# Editing an antibody against a bacterial DUF4160 protein

Our target was a bacterial DUF4160 domain-containing protein. The site was a helical stretch and its neighboring loops, where acidic and polar side chains lay among hydrophobic ones.

Here is the target: MPTISMFYGILILMFFRDNRQHHLPHIHVRYQGEEAAIAIEDGSILGGRIPPKQLKLVQAWIEIHKEALITNWELAVNGEEPFRIPPLQ

And here is the starting antibody Fv: VH: EVQLVESGGGLVQPGGSLRLSCAASGFSRFFSTTHWVRQAPGKGLEWVAYILSRISKTSYADSVKGRFTISADTSKNTAYLQMNSLRAEDTAVYYCARKSDGTGPAFAYWGQGTLVTVSS VL: DIQMTQSPSSLSASVGDRVTITCRASQSIGDNLAWYQQKPGKAPKLLIYSADDLNSGVPSRFSGSRSGTDFTLTISSLQPEDFATYYCQQSDKKPWTFGQGTKVEIK

Predicted complex (target, then binder):
């Protein structure tokens, strides 16, 4: 699974997988054994959970890097490797 | 209203060159990928190439590698297919197509096509 | 490359008939299959994506299904506007390959 960023103990992953539950552009987020799928467009949780503080950090990071995240999504949908995105600072 | 419009088709001799254009309008700036798909007369569909214009990432079908070059002008929302060393088997209607974020990897949007005829 | 084998190559049917078109992938593609309708002189139109998800604006008489690497497009009650050529397309791996098409003709 390609890791595209990491910050404050939060792993951000992106991979395309055609499954019926997550057709929207999204990322996977892992934190201390918990995992969530989060929509790029609005930062909403599509599945799973992470603690509220970490969710807010991820949502801020998404807004900063939205164009890069959508570009990565287009790469993944076309069978290409996503690129790394700068961490939240 | 989203729209894709191809242009630049025509009659060309074998070994010749032609440049196709695909003008996009009404799309969000987040949809920067353009594909070319062709259809020989009376035949099925063949994917040709794509460009992700934001980062100039390209990919080509083996049948056209080394002969075709895809490019884009993001300021004009236009993708181009430069076709060199054309052969009779390149005769086809050329469509540009785009995927949608709601339909995953399927081609949700198509232009009306432009005909390329390669003949002596 | 993933080969998509479509059957039948053509069929004749009457308005109101139930029509079934099948497509087989040469290897696993999961649910990464689309169905397109194409009328003469027109671009393809997306009907079904992800094997069985109906595209916006497509009539509910169209449906898709999957069993392993076998995929089916069904038209429950054929209408006059449904006479066209239908293509499946795998969307799993480059190059994104299409079936050879199924022409649906009026009987």
């Amino acid at each position: 699974m390609p890791t595209i960023s990491m910050f404050y103990g939060i792993l951000i992953l992106m991979f395309f997988r055609d499954n019926r539950q997550h057709h929207l552009p999204h990322i996977h987020v892992r934190y201390q054994g918990e995992e969530a799928a989060i929509a790029i467009e609005d930062g909403s949780i599509l599945g799973g959970r992470i603690p509220p503080k970490q969710l807010k950090l991820v949502q801020a990071w998404i807004e900063i890097h939205k164009e890069a995240l959508i570009t990565n999504w287009e790469l993944a949908v076309n069978g290409e490797e996503p690129f790394r995105i700068p961490p939240l600072q | 209203e989203v729209q894709l419009v191809e242009s630049g088709g025509g009659l060309v001799q074998p070994g010749g060159s032609l440049r196709l254009s695909c003008a996009a309008s009404g799309f969000s700036r987040f949809f920067s990928t353009t594909h070319w798909v062709r259809q020989a007369p009376g035949k099925g569909l063949e994917w040709v190439a794509y460009i992700l214009s934001r980062i100039s990432k390209t990919s080509y079908a083996d049948s056209v590698k080394g002969r075709f070059t895809i490019s884009a002008d993001t300021s004009k929302n236009t993708a181009y297919l430069q076709m060199n060393s054309l052969r009779a088997e390149d005769t086809a209607v050329y469509y540009c197509a785009r995927k949608s974020d709601g339909t995953g990897p399927a081609f949700a949007y198509w232009g009306q096509g432009t005909l390329v005829t390669v003949s002596s | 490359d993933i080969q998509m084998t479509q059957s039948p190559s053509s069929l004749s049917a009457s308005v109101g008939d139930r029509v079934t078109i099948t497509c087989r992938a040469s290897q696993s593609i999961g649910d990464n299959l689309a169905w397109y309708q194409q009328k003469p002189g027109k671009a393809p139109k997306l009907l079904i994506y992800s094997a069985d998800d109906l595209n916006s604006g497509v009539p509910s008489r169209f449906s898709g299904s999957r069993s392993g690497t076998d995929f089916t497009l069904t038209i429950s009650s054929l209408q006059p506007e449904d006479f066209a050529t239908y293509y499946c397309q795998q969307s799993d791996k480059k190059p994104w390959t299409f079936g050879q098409g199924t022409k649906v003709e009026i009987k």

I'll mark the antibody's heavy and light chains with H: and L:, numbering each sequentially rather than by an antibody scheme. Residues without a prefix, such as H23 or L75, are the target's. At the start, the first two heavy-chain CDR loops covered the region from K66 to E80, while the light chain reached R20, H23, N78 and E80. All structures and binding changes were computed, and none was checked by experiment. Each candidate was built on, and compared with, the best design so far, which I'll call the working design.

## H:T33K/L:S50R

We began in CDR-H1, where H:T33 hydrogen-bonded to E74 through both backbone and side chain. It became lysine, and L:S50, which grazed R20 and H23, became arginine. Predicted binding was much weaker, and no reliable pose emerged. Lysine may have been too long for the threonine's place, though arginine near R20 could also have hurt.

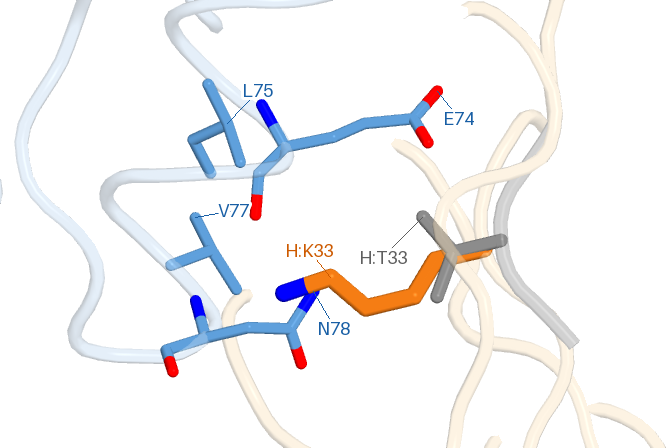
H:T33K is laid onto the earlier pose beside E74, L75, V77 and N78, with the old side chain gray, the new one orange and target residues blue. Each close-up shows one of several predicted models, with close polar atoms joined by dashes; the text follows the consensus of the predictions, so the two can differ.

## H:T33Y/L:D31P

Here the same E74-binding threonine became tyrosine, while proline replaced L:D31, CDR-L1's salt-bridge partner for R20. The pair was predicted to be strongly deleterious. The complex could not be placed with confidence, so crowding by the ring is only a guess, and proline may have contributed.

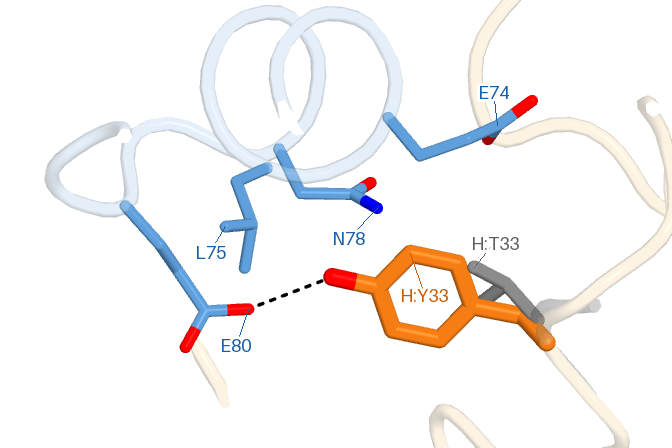
H:T33Y is shown with E74, L75, N78 and E80.

## H:L52W/H:S59K

Over in CDR-H2, H:L52 rested against T71, E74 and L75, and H:S59 just brushed E80. With tryptophan and lysine in their places, predicted affinity decreased sharply. There was no trustworthy pose to inspect, but tryptophan plausibly needed more room than the helix allowed.

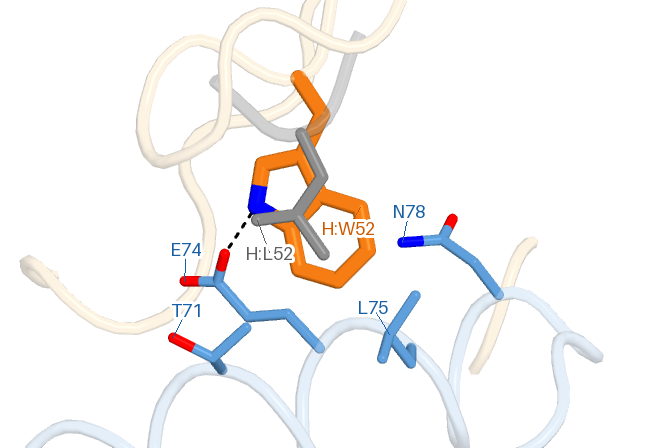
H:L52W appears beside T71, E74, L75 and N78.

## H:R54P/L:N32D

H:R54, also in CDR-H2, formed a salt bridge with E67 and a hydrogen bond with T71, while L:N32 skimmed F16. Changing them to proline and aspartate was predicted to weaken binding. The pose was uncertain. Proline cannot make arginine's polar contacts and may have distorted the loop, although the aspartate remained a suspect too.

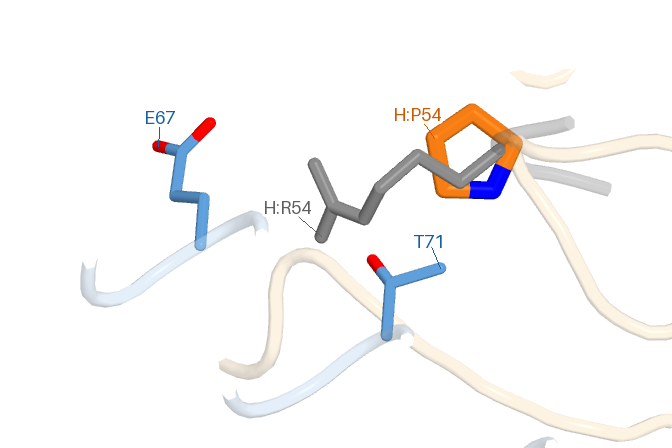
H:R54P is laid onto the earlier pose near E67 and T71.

## H:I55Q/L:D31T

Next, glutamine replaced H:I55, which lay against T71 and L75, and threonine replaced the aspartate paired with R20. This was computed to be unfavorable. The glutamine touched T71 and F83, the threonine hydrogen-bonded to D18, and H:L52 slipped off T71. Poorer hydrophobic cover of the helix is one reasonable explanation, and the missing salt bridge is another.

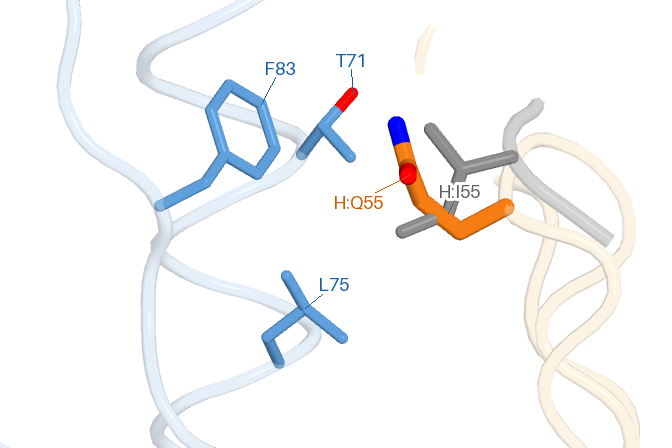
H:I55Q is drawn with T71, L75 and F83.

## L:N55Q/L:K94R

These edits were both conservative. L:N55 had no lasting target contact, and L:K94 in CDR-L3 formed a salt bridge with E80. The candidate was predicted to be neutral, so it was not kept. Glutamine stayed out of contact, while arginine held E80 and added a hydrogen bond to the N78 backbone. Apparently either positive side chain could serve.

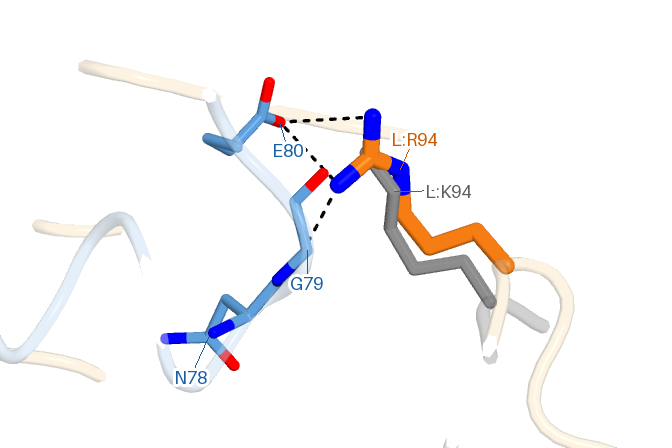
L:K94R is shown near N78, G79 and E80.

## H:F30L/L:K94R

The same edit opposite E80 now came with leucine at H:F30, whose ring leaned on K66, E67 and I70. Predicted affinity hardly changed. Arginine behaved as before, but leucine found no steady partner, and L:D31 lost its bridge to R20. Those contacts may have been dispensable, or offset by gains such as L:Y49 meeting H23.

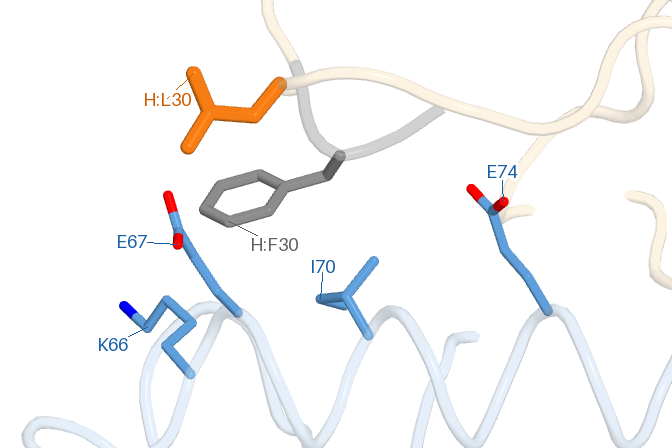
H:F30L appears with K66, E67, I70 and E74.

## H:S32Y/L:N32H

H:S32 hydrogen-bonded to E74 much as its neighbor did, and L:N32 lay at the edge of F16. With tyrosine and histidine there, predicted binding was about the same. Tyrosine scarcely reached E74, but histidine settled against F16 and R17, and both it and the L:D92 backbone hydrogen-bonded to R17. A gain on one chain perhaps balanced a loss on the other. The starting antibody remained the working design.

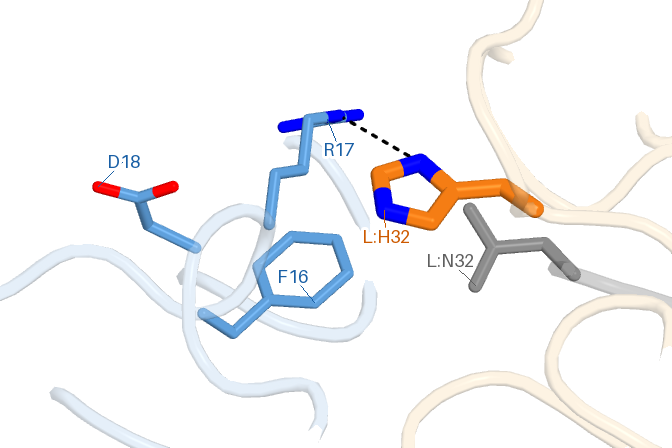
L:N32H is drawn beside F16, R17 and D18.

## H:F30Y/L:Y49R

This candidate added a hydroxyl to the ring lying on K66, E67 and I70, and put arginine at L:Y49, a framework position without steady contact. It was predicted to be beneficial and became the working design. Tyrosine kept the same partners, and arginine only grazed H23. Meanwhile, H:R54 lost its E67 bridge and T71 packing, and H:D101 left P25. These contacts don't explain the gain, and neither edit can take sole credit.

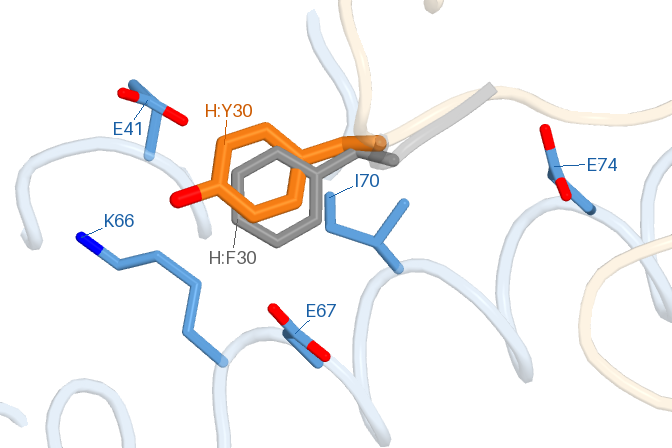
H:F30Y is shown among E41, K66, E67, I70 and E74.

## H:F31Y/H:G102R

H:F31 sat against P25, I70 and E74, while H:G102 in CDR-H3 hovered by W73 and the loop from H22 to P25. Substituting tyrosine and arginine was computed to make little difference, and neither was retained. Tyrosine preserved the ring's contacts, arginine merely brushed H23, and a salt bridge between L:D92 and R17 disappeared. Neither new polar group seemed to find a useful partner.

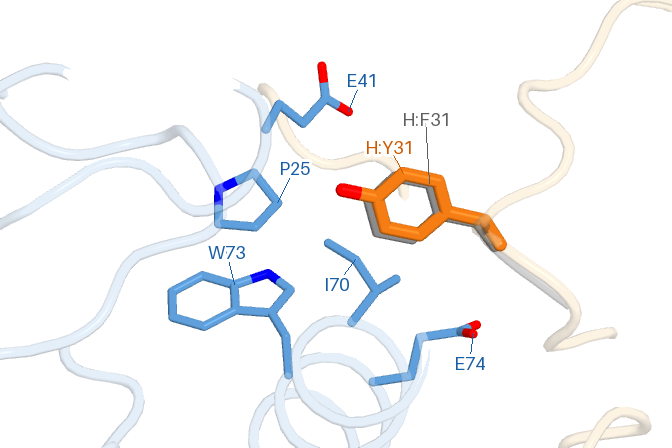
H:F31Y appears with P25, E41, I70, W73 and E74.

## H:K99Q/H:G102L

Now that loosely engaged glycine became leucine, and glutamine replaced H:K99, which hydrogen-bonded to N78 and the V77 backbone. Predicted affinity increased, and both CDR-H3 edits were carried forward. Glutamine kept the bond to N78, and leucine lightly touched H23 and L24. Nearby, H:D101 regained P25 and H:P105 met V77. The loop may have seated better with one charge removed and a flexible glycine replaced.

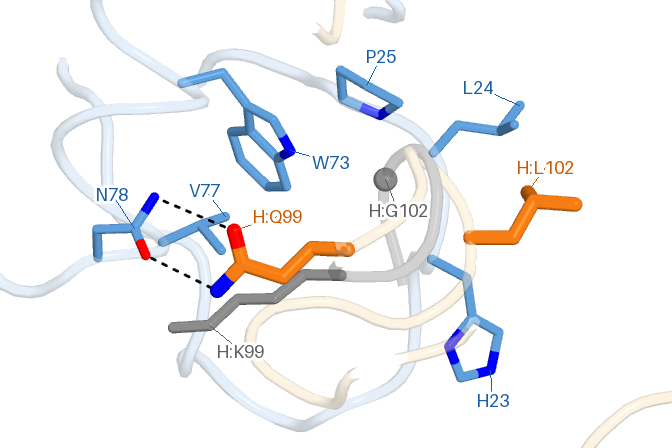
H:K99Q/H:G102L is shown with H23, L24, P25, W73, V77 and N78.

## H:F31M/H:L52I

At this point H:F31 contacted E74 through packing and a backbone hydrogen bond, and H:L52 touched E74 and L75. With methionine and isoleucine, predicted binding was stronger, so the working design took both. Methionine lay on E74 and V77, and isoleucine on E74 and N78. H:D101 left P25, but H:Y30 gained I40, W73 and a hydrogen bond to the E41 backbone. Reshaping these hydrophobic side chains may have helped the tyrosine settle in.

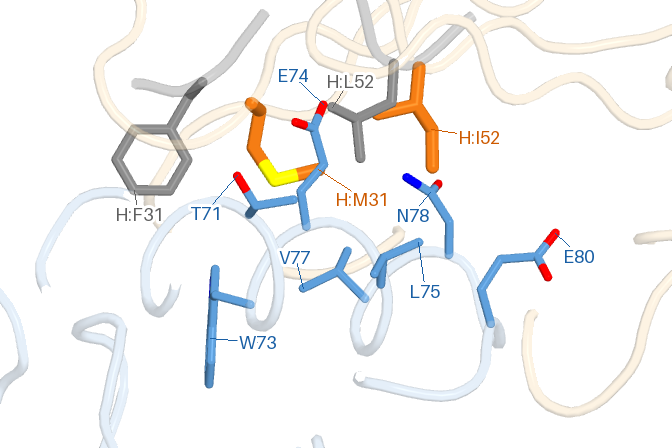
H:F31M/H:L52I is drawn with T71, W73, E74, L75, V77, N78 and E80.

## H:S53M/L:N32A

Methionine replaced H:S53, which had no stable contact, and alanine replaced L:N32, which skimmed F16 and R17. The predicted effect was neutral, and the working design stood. Methionine found no partner, alanine touched D18, and H:L102 lost its packing against L24. Both edited positions seemed peripheral.

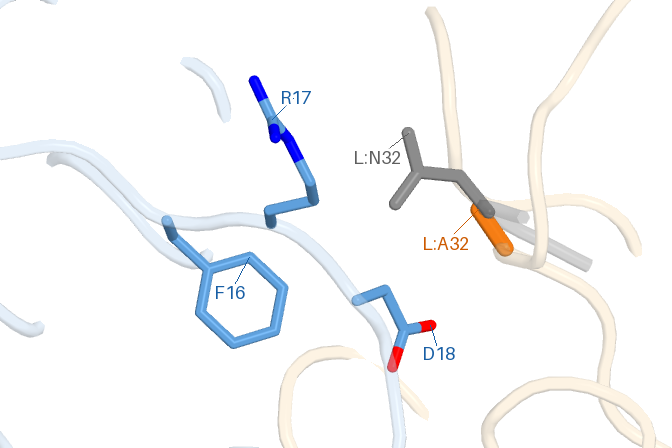
L:N32A appears beside F16, R17 and D18.

## H:T33I/L:D53L

H:T33 by now hydrogen-bonded to both E74 and N78, and L:D53 in CDR-L2 did so to H23. Making both hydrophobic was predicted to weaken binding greatly. Isoleucine kept the backbone bond to E74 but lost the side-chain bonds, and leucine only grazed R20. H:R29 also lost its contacts with E41 and I70. Because isoleucine branches like threonine, I suspect the hydroxyl mattered, though the lost bond to H23 could share the blame.

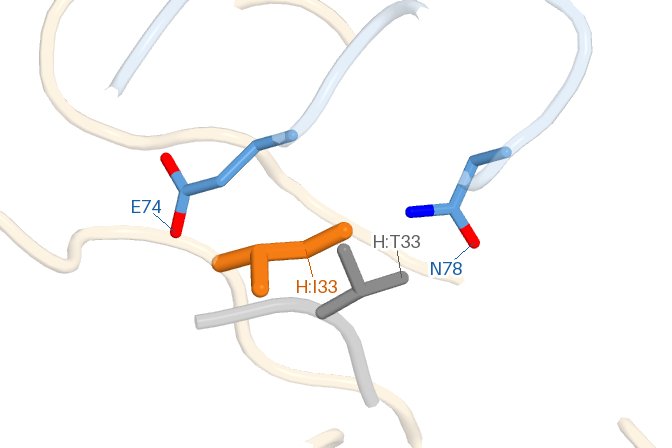
H:T33I is shown with E74 and N78.

## H:K57P/L:D53S

Here proline replaced H:K57, CDR-H2's salt-bridge partner for E80, and serine replaced the aspartate bonded to H23. The combination was computed to be highly unfavorable. Proline scarcely reached L75, serine made no steady contact, and H:Y30 came away from I40 and W73. Losing polar anchors on both chains probably loosened the wider fit.

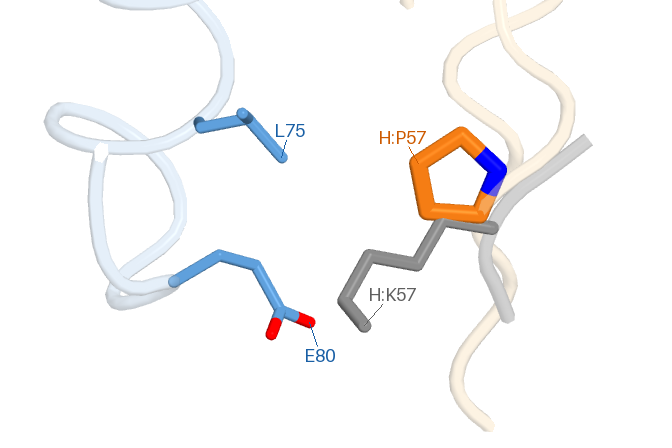
H:K57P is drawn near L75 and E80.

## H:L102F/H:P105T

In CDR-H3, H:L102 rested on L24, and H:P105 on F16 and V77. When they became phenylalanine and threonine, predicted affinity decreased steeply. Both kept their partners, so the local contacts don't explain it. Farther off, H:Y30 lost I40, W73 and its bond to the E41 backbone, suggesting that a bulkier or less rigid loop disturbed CDR-H1.

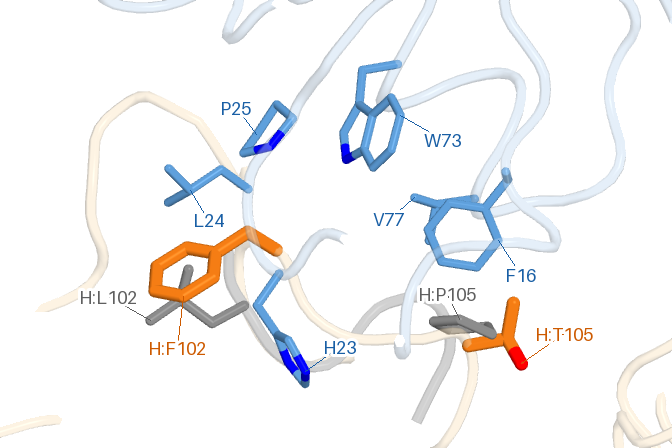
H:L102F/H:P105T appears with F16, H23, L24, P25, W73 and V77.

## What this target wants from a binder

The best design overall carried H:F30Y/H:F31M/H:L52I/H:K99Q/H:G102L/L:Y49R. Its predicted binding was much stronger than the starting antibody's, and its interface was modelled with confidence.

Here is its sequence: VH: EVQLVESGGGLVQPGGSLRLSCAASGFSRYMSTTHWVRQAPGKGLEWVAYIISRISKTSYADSVKGRFTISADTSKNTAYLQMNSLRAEDTAVYYCARQSDLTGPAFAYWGQGTLVTVSS VL: DIQMTQSPSSLSASVGDRVTITCRASQSIGDNLAWYQQKPGKAPKLLIRSADDLNSGVPSRFSGSRSGTDFTLTISSLQPEDFATYYCQQSDKKPWTFGQGTKVEIK

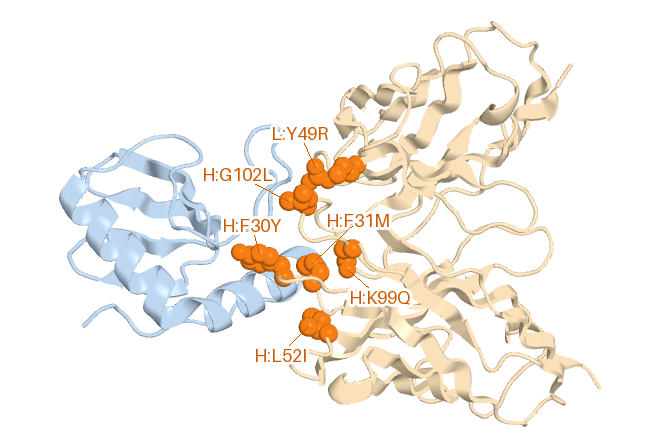
The whole final complex is shown with the target pale blue, the binder pale orange and the side chains that differ from the start as orange spheres.

So what did the predictions favor? At the center, they favored compact hydrogen-bonding groups, with H:S32 and H:T33 on E74, and H:T33, H:H35 and H:Q99 on N78, which H:Y50 and L:W96 flanked. Around that center they favored fitted hydrophobic packing. H:Y30 lay among P25, I40, I70 and W73 while hydrogen-bonding to E41. H:M31, H:I52 and H:I55 followed the helix, H:L102 met L24, and H:P105 covered F16 and V77.

At the edges, the favored design matched charges, with H:K57 and L:K94 opposite E80, H:R29 opposite E41, and L:D52 opposite R20. L:R49 and L:D53 supplied hydrogen bonds to H23.

The predictions argued against candidates that enlarged H:T33, put tryptophan at heavy position 52, made H:I55 polar, removed L:D53, replaced charged contacts with proline, or combined extra bulk with loss of the proline in CDR-H3. Since the edits came in pairs, each warning about a single residue is an inference. Overall, the predictions favored preserving the polar network around E74, N78 and E80 while refining the shapes of the side chains around it.